# Antibody design against a predicted transcriptional regulator from Clostridium kluyveri

Target sequence: MTHNQNFLNLWISILYRYRKNYMNKKLEAYGGASGSSLLILSIYKNDGISQEQISDLLKVDKGSIARAIKKLEQGNYVRRQEDATDKRANKVYLTPKALALVPEIQSAITDWNKQIMTGIPVESQKIFLNCIEQMAKNACDTCL

Starting Fv, numbered sequentially along each chain: VH: EVKLLESGPGLVQPSQTLSLTCTVSGFEKYGLEPSWVRQPPGKGLEWIAAIDRDGDKAYNSALKSRLSINRDTSKSQVFLKMNSLQTEDTAIYFCTRLHGRQGLDYWGPGTMVTVSS VL: DIQMTQSPPSLSASLGDKVTITCQASQDISDFLAWYQQKPGKAPRQLIRYASVPALGTPSRFSGSGSGRDFSFSISNVASEDIASYYCLQSKSPLTFGAGTKLEIK

Predicted starting complex, target first:
Amino acid sequence: MTHNQNFLNLWISILYRYRKNYMNKKLEAYGGASGSSLLILSIYKNDGISQEQISDLLKVDKGSIARAIKKLEQGNYVRRQEDATDKRANKVYLTPKALALVPEIQSAITDWNKQIMTGIPVESQKIFLNCIEQMAKNACDTCL
Amino acid sequence: EVKLLESGPGLVQPSQTLSLTCTVSGFEKYGLEPSWVRQPPGKGLEWIAAIDRDGDKAYNSALKSRLSINRDTSKSQVFLKMNSLQTEDTAIYFCTRLHGRQGLDYWGPGTMVTVSS
Amino acid sequence: DIQMTQSPPSLSASLGDKVTITCQASQDISDFLAWYQQKPGKAPRQLIRYASVPALGTPSRFSGSGSGRDFSFSISNVASEDIASYYCLQSKSPLTFGAGTKLEIK
Repeated sequence: MTHNQNFLNLWISILYRYRKNYMNKKLEAYGGASGSSLLILSIYKNDGISQEQISDLLKVDKGSIARAIKKLEQGNYVRRQEDATDKRANKVYLTPKALALVPEIQSAITDWNKQIMTGIPVESQKIFLNCIEQMAKNACDTCL
Repeated sequence: EVKLLESGPGLVQPSQTLSLTCTVSGFEKYGLEPSWVRQPPGKGLEWIAAIDRDGDKAYNSALKSRLSINRDTSKSQVFLKMNSLQTEDTAIYFCTRLHGRQGLDYWGPGTMVTVSS
Repeated sequence: DIQMTQSPPSLSASLGDKVTITCQASQDISDFLAWYQQKPGKAPRQLIRYASVPALGTPSRFSGSGSGRDFSFSISNVASEDIASYYCLQSKSPLTFGAGTKLEIK
């Protein structure tokens, strides 16, 4: 009975792929923003955050963040500090277009979370959320 | 779950220094750029000071010479000091969150400061 | 400093009316303007940011428009719960409130 050990990676992989597919389908009408929903929400919560701070917050490499921001800029979802010589030139802001999308992103995340928690008692959900947060921290520490 | 709560002396005499504290909770890393706003009784809102997430400070130019804003991230506290108080400094003082270019989106309940001999 | 000229200073309306409040900036502030409602004894509540984007929970009868230097805030179908003071705020550099508009219902 190696159920727990062998299937942990399987469950993480399934949840990752199916959440990605769900979000892409739900936000299909919004094109290039659908793959960057967590990035949009991070800027929404922290308007004027720098690319370096986003990289730290999301635990994603700086190059991947820079490419995602550039795509969102091209789609008019994100805008920068206008003065390129300013030390704050890497600060990013949502546009009104992106702000209008945020409720749709939040609703899609809420619906996904509700669906995957179906049949799990509330107290077990609380324990799970604490455990998965610690697992994410441990993973980050291991990859130092 | 986001909270901002002001505390202060209530009554202060003219010429003294006002010290206000805002205790904050529920903000994620990089989520707080604190700001102070005051409102004299029966009058409008007046912005006082802010600190951005990089530690850069901004002050209302009319009050700048008397103001100091600081934060202690380890204690989840934000401080405002105002020197040389006068009776016209009587106001409700609000702690707020500056949210980039979107303005002030979270507000504490405010604390009343009365400057009177 | 950027000055904000808000008008009118007070307004009286009947239920169901449409009312409009304006703010003019002393220089170009792009769309970096927000609108606030303040009921007596309460902290202000943000209704609009980026000149026209409703904040979470803002009733649809509240709207904002404008960019550059001239901005408008409108309440369609005014209700009794809209009795409050209303303020604009510029957030370009650093922050300046308008003087406010007191709305009364007759």

All structures and changes in binding here are computed, not measured.

## Step 1

How is predicted binding affected by changing VH Asp52 to Asn, VH Arg53 to Pro, VH Arg101 to Ser and VL Tyr50 to Trp? Very negatively.

In CDR-H2, Asp52 forms a salt bridge with target Lys91, and Arg53 hydrogen-bonds to the backbone of target Asp47 and Gly48. Arg101 (CDR-H3) and Tyr50 (CDR-L2) also engage Asp47. The variant has no reliable pose, so no single cause can be identified.

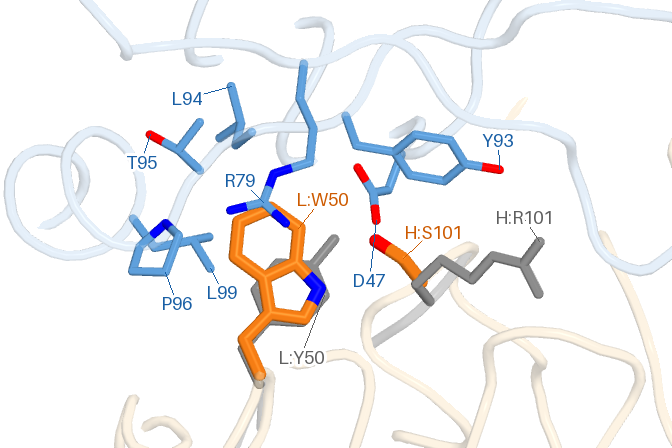
VL Tyr50 to Trp and VH Arg101 to Ser near target Asp47, Arg79 and Tyr93, with old side chains gray, new ones orange and target residues blue. In every panel, a dashed line is a polar contact in that particular model; the description keeps to bonds found in a majority of the models.

## Step 2

What word sums up the predicted effect on binding of VH Tyr30 to Asp, VL Asp31 to Asn, VL Arg49 to Leu and VL Tyr50 to Pro? Decline, and a steep one.

VH Tyr30 (CDR-H1) hydrogen-bonds to target Asp56, which an aspartate might repel. VL Asp31 (CDR-L1) pairs with target Arg79, while framework Arg49 and Tyr50 rest against target Leu99. The variant cannot be placed with confidence.

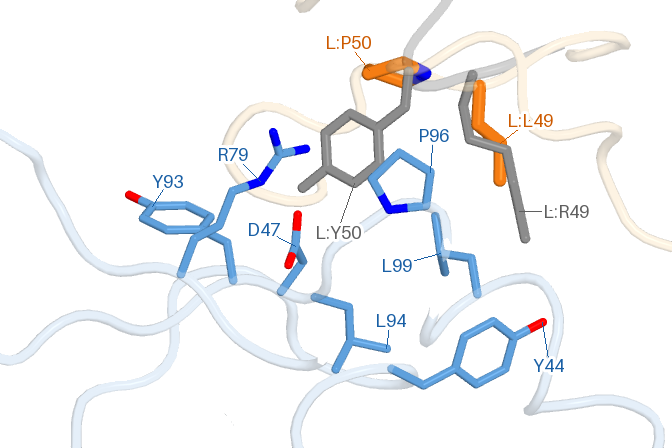
VL Tyr50 to Pro and Arg49 to Leu, overlaid on the earlier pose near target Asp47, Pro96 and Leu99.

## Step 3

Suppose VL Asp31 changes to Lys and VL Phe32 to Tyr. Is the Fv predicted to become a poorer binder? Yes, a poorer one.

These CDR-L1 replacements trade contacts. Tyr32 gains a hydrogen bond to target Glu82, but Lys31 loses the salt bridge to target Arg79 and finds no stable partner. A positive charge beside that arginine is plausibly unfavorable.

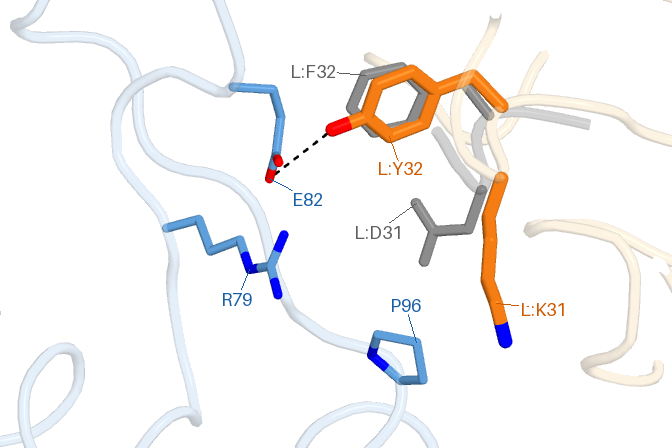
VL Asp31 to Lys and Phe32 to Tyr near target Arg79 and Glu82.

## Step 4

Do VH His99 to Pro and VL Val53 to Ala bring stronger predicted binding than the working design's? No, binding weakens.

His99 (CDR-H3) hydrogen-bonds to the backbone of target Tyr44 and Asp47. Proline has no hydrogen-bond donor and only grazes Asp47. In CDR-L2, the smaller Ala53 still reaches target Leu99 but no longer Pro96. Either loss could matter.

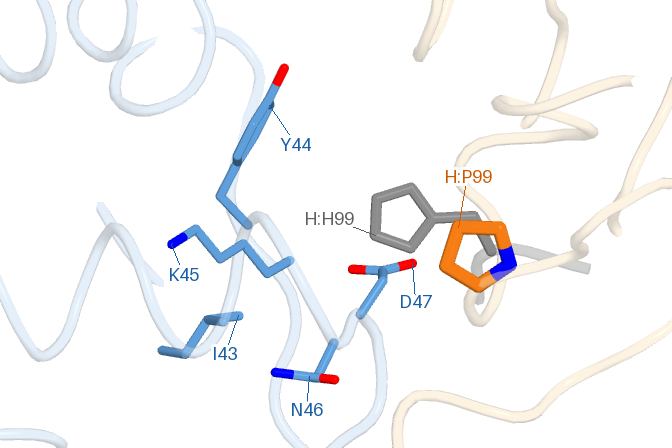
VH His99 to Pro beside target residues Ile43 through Asp47.

## Step 5

What happens to predicted binding with VH Arg53 to Leu and VH Arg101 to Glu? It suffers badly.

No trustworthy pose emerges. Leucine's side chain cannot supply hydrogen bonds like those Arg53 makes to the target backbone. Arg101 lies against target Tyr93 and binds Asp47 through its own backbone, so glutamate may bring an unwelcome negative charge close to that acid.

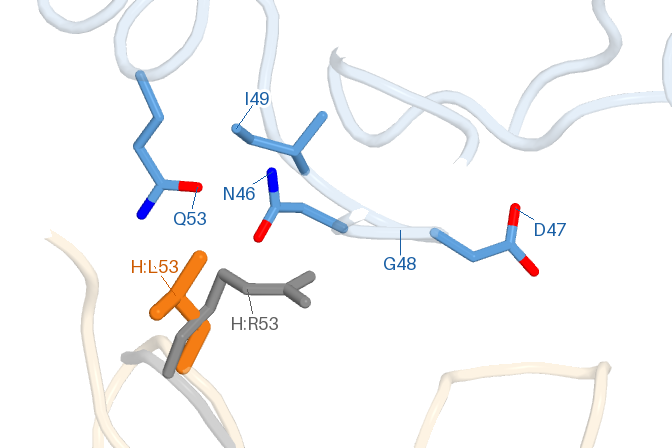
VH Arg53 to Leu, overlaid on the earlier pose near target Asp47, Gly48 and Ile49.

## Step 6

What do VH Tyr30 to Asn and VH His99 to Ser mean for predicted binding? Decline, by a wide margin.

Tyr30 covers target Ile49, Gln53 and Asp56, a surface asparagine is probably too small to span. Serine may be too short to reach His99's backbone partners. The modelled complex is too uncertain to confirm either idea.

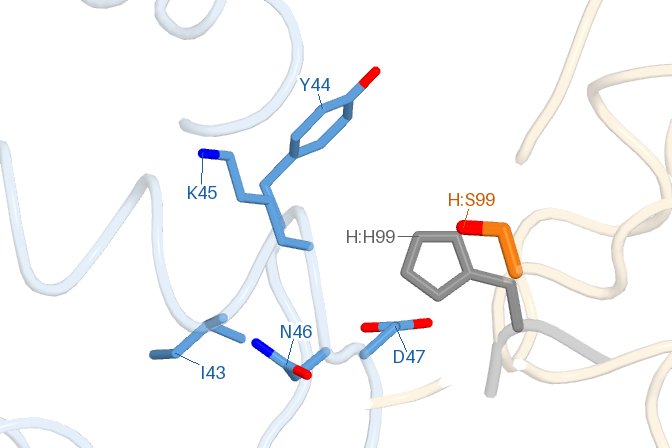
VH His99 to Ser near target Tyr44, Asn46 and Asp47.

## Step 7

If VH Glu28 and VH Arg53 both change to Tyr, is poorer binding expected? Yes, far poorer.

Glu28 (CDR-H1) hydrogen-bonds to target Asn46, and Arg53 lies along Asn46, Ile49 and Gln53. Rigid rings may fit this loop less well than flexible polar side chains, though the variant yields no dependable pose to inspect.

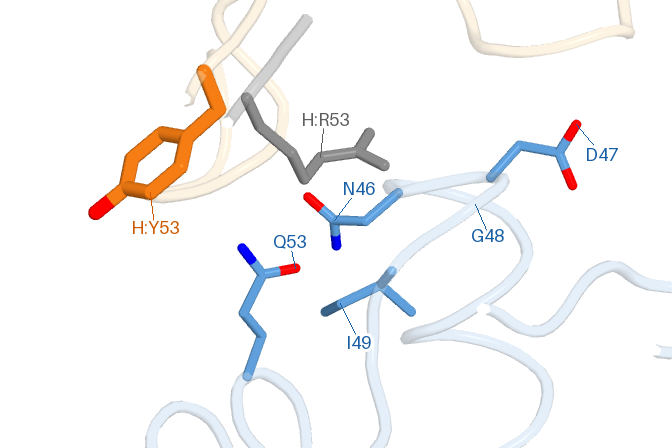
VH Arg53 to Tyr near target Asn46, Ile49 and Gln53.

## Step 8

Do VL Phe32 to Pro and VL Tyr50 to Asn strengthen predicted binding? No, it roughly matches the working design, which stays unchanged.

Phe32 only brushes target Arg79, so proline gives up little. Asn50 keeps contact with target Leu99 but loses tyrosine's hydrogen bonds to Asp47 and the Leu94 backbone. VL Asp31 newly touches target Pro96, yet the contacts do not explain why the losses cost so little.

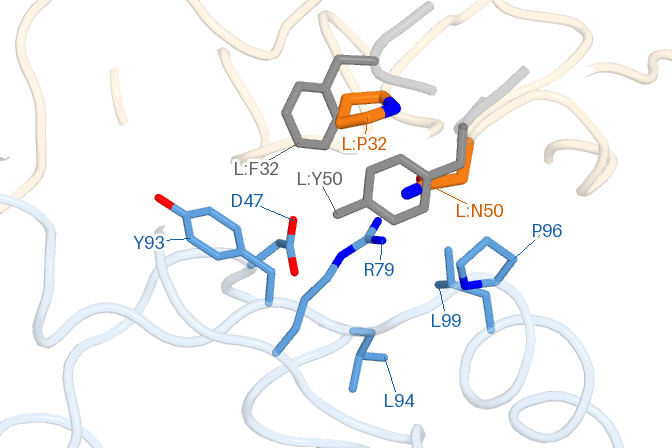
VL Tyr50 to Asn and Phe32 to Pro near target Asp47, Arg79 and Leu99.

## Step 9

How does predicted binding respond to VH Lys29 to Phe, VH Arg53 to Gln, VH Arg101 to Pro and VH Gln102 to Ile? Very poorly.

Phenylalanine cannot keep the salt bridge from Lys29 (CDR-H1) to target Asp56, nor isoleucine the side-chain hydrogen bond from Gln102 (CDR-H3) to target Asp47. Glutamine shortens position 53, and proline removes the backbone NH at 101. With no credible pose, these effects cannot be separated.

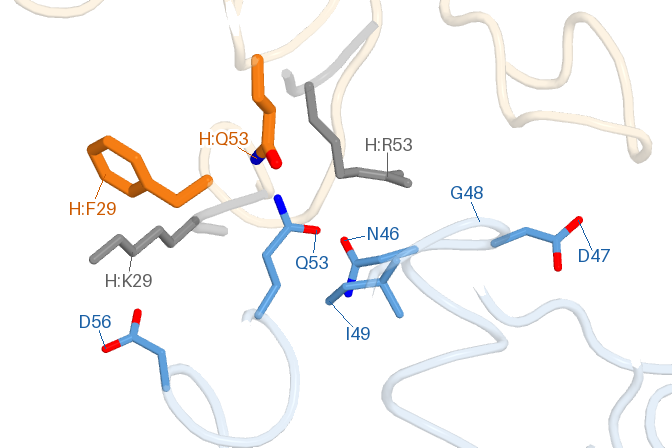
VH Arg53 to Gln and Lys29 to Phe, overlaid on the earlier pose near target Asp47, Gln53 and Asp56.

## Step 10

Which word describes predicted binding after VH Gly31 to Asp, VH Arg97 to Tyr, VH Gly100 to Glu and VH Arg101 to Gly? Decline, a severe one.

Gly31 (CDR-H1) bonds through its backbone to target Asn46. In CDR-H3, Arg97 bonds to the target Lys45 backbone, and Gly100 skims target Asp47 and Tyr93. Acids replacing glycines may crowd the loop, and Gly101 has no side chain to offer Tyr93. The pose is unresolved.

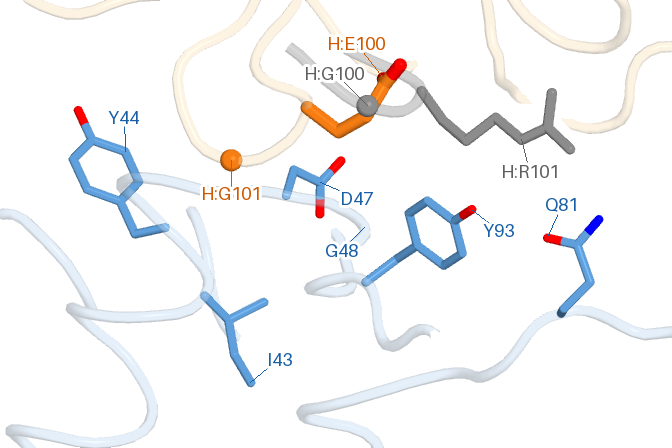
VH Arg101 to Gly and Gly100 to Glu, overlaid on the earlier pose near target Asp47 and Tyr93.

## Step 11

Suppose VH His99 changes to Tyr and VH Gln102 to Leu. Would the modelled Fv be a poorer binder? Yes, much poorer.

Both original residues hydrogen-bond to target Asp47. Tyrosine may be too long for the space His99 occupies, and leucine puts a nonpolar group beside the acid. No convincing placement is found.

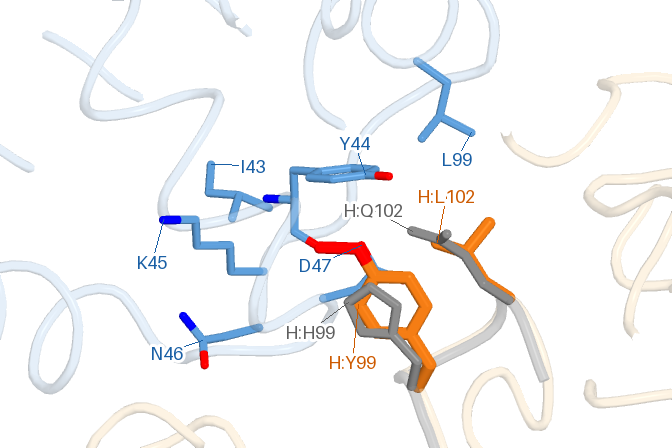
VH His99 to Tyr and Gln102 to Leu near target Tyr44, Asp47 and Leu99.

## Step 12

Do VH His99 to Asn, VH Arg101 to His, VL Ser30 to Gln and VL Asp31 to Tyr give stronger predicted binding? Yes, stronger binding results, and all four enter the working design.

Asn99 preserves the hydrogen bonds to the backbone of target Tyr44 and Asp47 with less surface contact, suggesting that a well-placed donor matters more than a ring. His101 keeps its hold on target Asp47 and Tyr93 and adds a hydrogen bond to Arg79.

In CDR-L1, Tyr31 swaps the Arg79 salt bridge for a hydrogen bond and meets target Pro96. Neither serine nor glutamine at VL position 30 makes lasting contact. The credit belongs to the group.

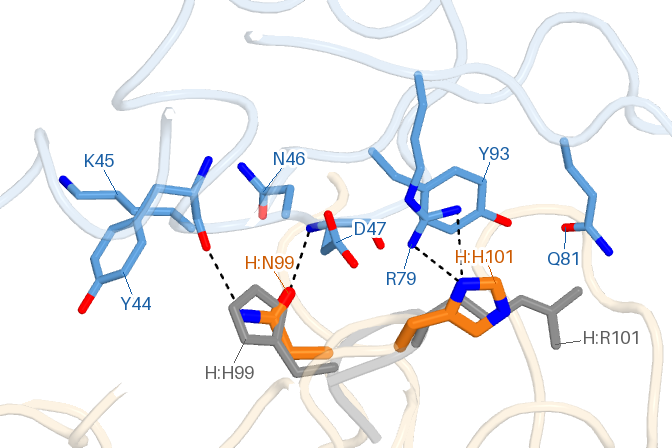
VH His99 to Asn and Arg101 to His near target Tyr44, Asp47, Arg79 and Tyr93.

## Step 13

How is predicted binding affected by VH Glu28 to Ser and VL Ser91 to Thr? Negatively.

Ser28 retains the hydrogen bond to target Asn46 but loses glutamate's contact with target Leu57, which VH Tyr30 takes up. Position 91 (CDR-L3) has no persistent target contact either way. These shifts do not clearly account for the drop.

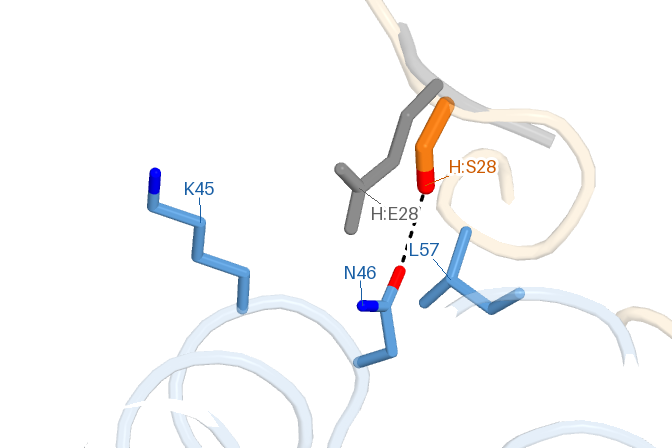
VH Glu28 to Ser near target Asn46 and Leu57.

## Step 14

What verdict captures the predicted binding consequence of VH His101 to Tyr and VL Tyr31 to Asp? Improvement, and both replacements are carried forward.

Tyr101 gives up the hydrogen bond to target Arg79 but keeps its backbone bond to Asp47 and lies against both Gln81 and Tyr93. Asp31, the original residue, restores the Arg79 salt bridge. The two may divide the work well, with a larger ring covering the surface and an acid meeting the charge.

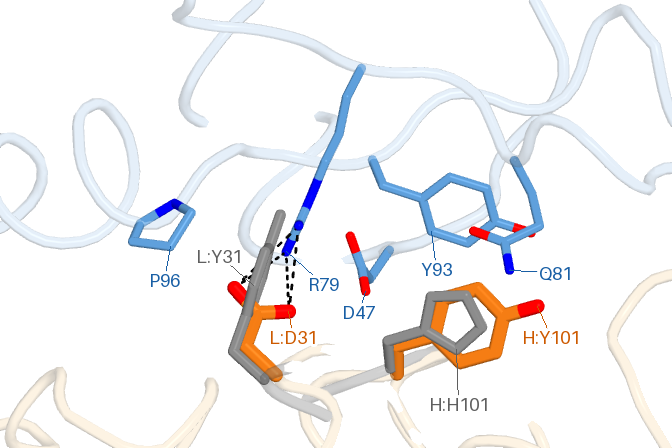
VH His101 to Tyr and VL Tyr31 to Asp near target Arg79, Gln81 and Tyr93.

## Step 15

With VH Asp56 to Glu, VH Arg97 to Tyr, VL Asp31 to Glu and VL Val53 to Thr, is the Fv expected to bind more poorly? Yes, far more poorly.

VH Asp56 (CDR-H2) only grazes target Arg88. Tyr97 may lose arginine's bond to the target Lys45 backbone, and the longer Glu31 may misalign the Arg79 salt bridge. Thr53 brings a hydroxyl to nonpolar target Pro96, Leu99 and Ala100. The pose is too doubtful to tell which matters.

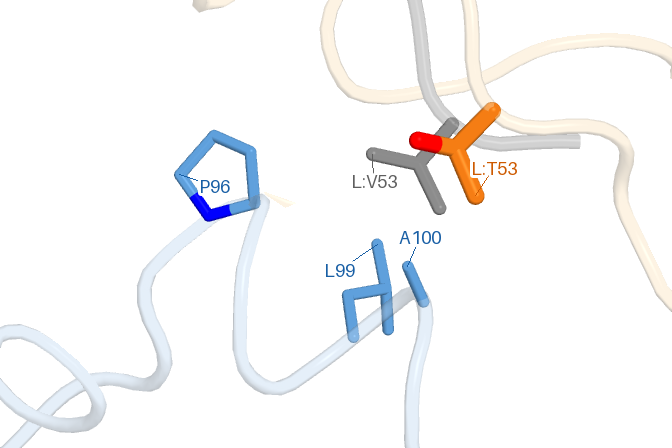
VL Val53 to Thr near target Pro96, Leu99 and Ala100.

## The resulting design

The best design comes from step 14 and differs from the start by VH His99 to Asn, VH Arg101 to Tyr and VL Ser30 to Gln. Its predicted binding is far better than the start's, and its interface is modelled with moderate confidence.

Final Fv: VH: EVKLLESGPGLVQPSQTLSLTCTVSGFEKYGLEPSWVRQPPGKGLEWIAAIDRDGDKAYNSALKSRLSINRDTSKSQVFLKMNSLQTEDTAIYFCTRLNGYQGLDYWGPGTMVTVSS VL: DIQMTQSPPSLSASLGDKVTITCQASQDIQDFLAWYQQKPGKAPRQLIRYASVPALGTPSRFSGSGSGRDFSFSISNVASEDIASYYCLQSKSPLTFGAGTKLEIK

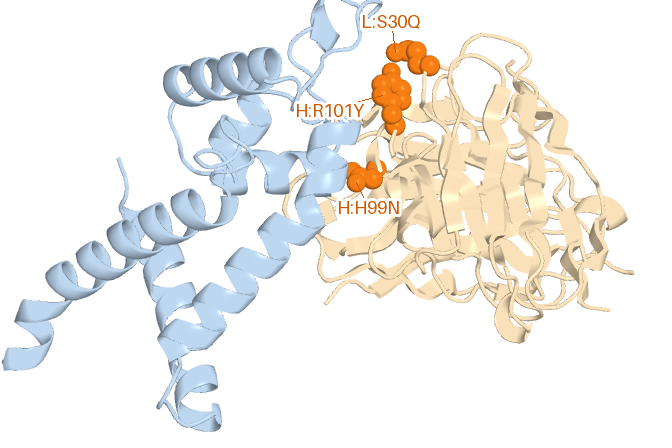
The final complex, with the target pale blue, the Fv pale orange and side chains that differ from the start as orange spheres.

## What this target wants

No replacement is tested alone, so these preferences are inferences.

The predictions favor polar partners for target Tyr44 through Gly48: a compact donor such as Asn at VH 99, Gln at VH 102, and long arginines at VH 53 and 97. Every variant that replaces either arginine fares far worse.

They also favor complementary charges: VL Asp31 for target Arg79, VH Asp52 and Asp54 for target Lys91, and VH Lys29 for target Asp56.

Rings suit the flanking surfaces, with VH Tyr101 against target Gln81 and Tyr93, and VH Tyr30 across target Ile49 through Leu57. VL Val53 matches the nonpolar patch around target Leu99. VL Tyr50 touches it too but appears less essential, while VL Gln30 ends up hydrogen-bonded to target Gln81.

The predictions discourage proline, serine or tyrosine at VH 99, small or acidic residues at VH 30 and 101, nonpolar ones at VH 102, and a positive charge facing target Arg79 from VL 31.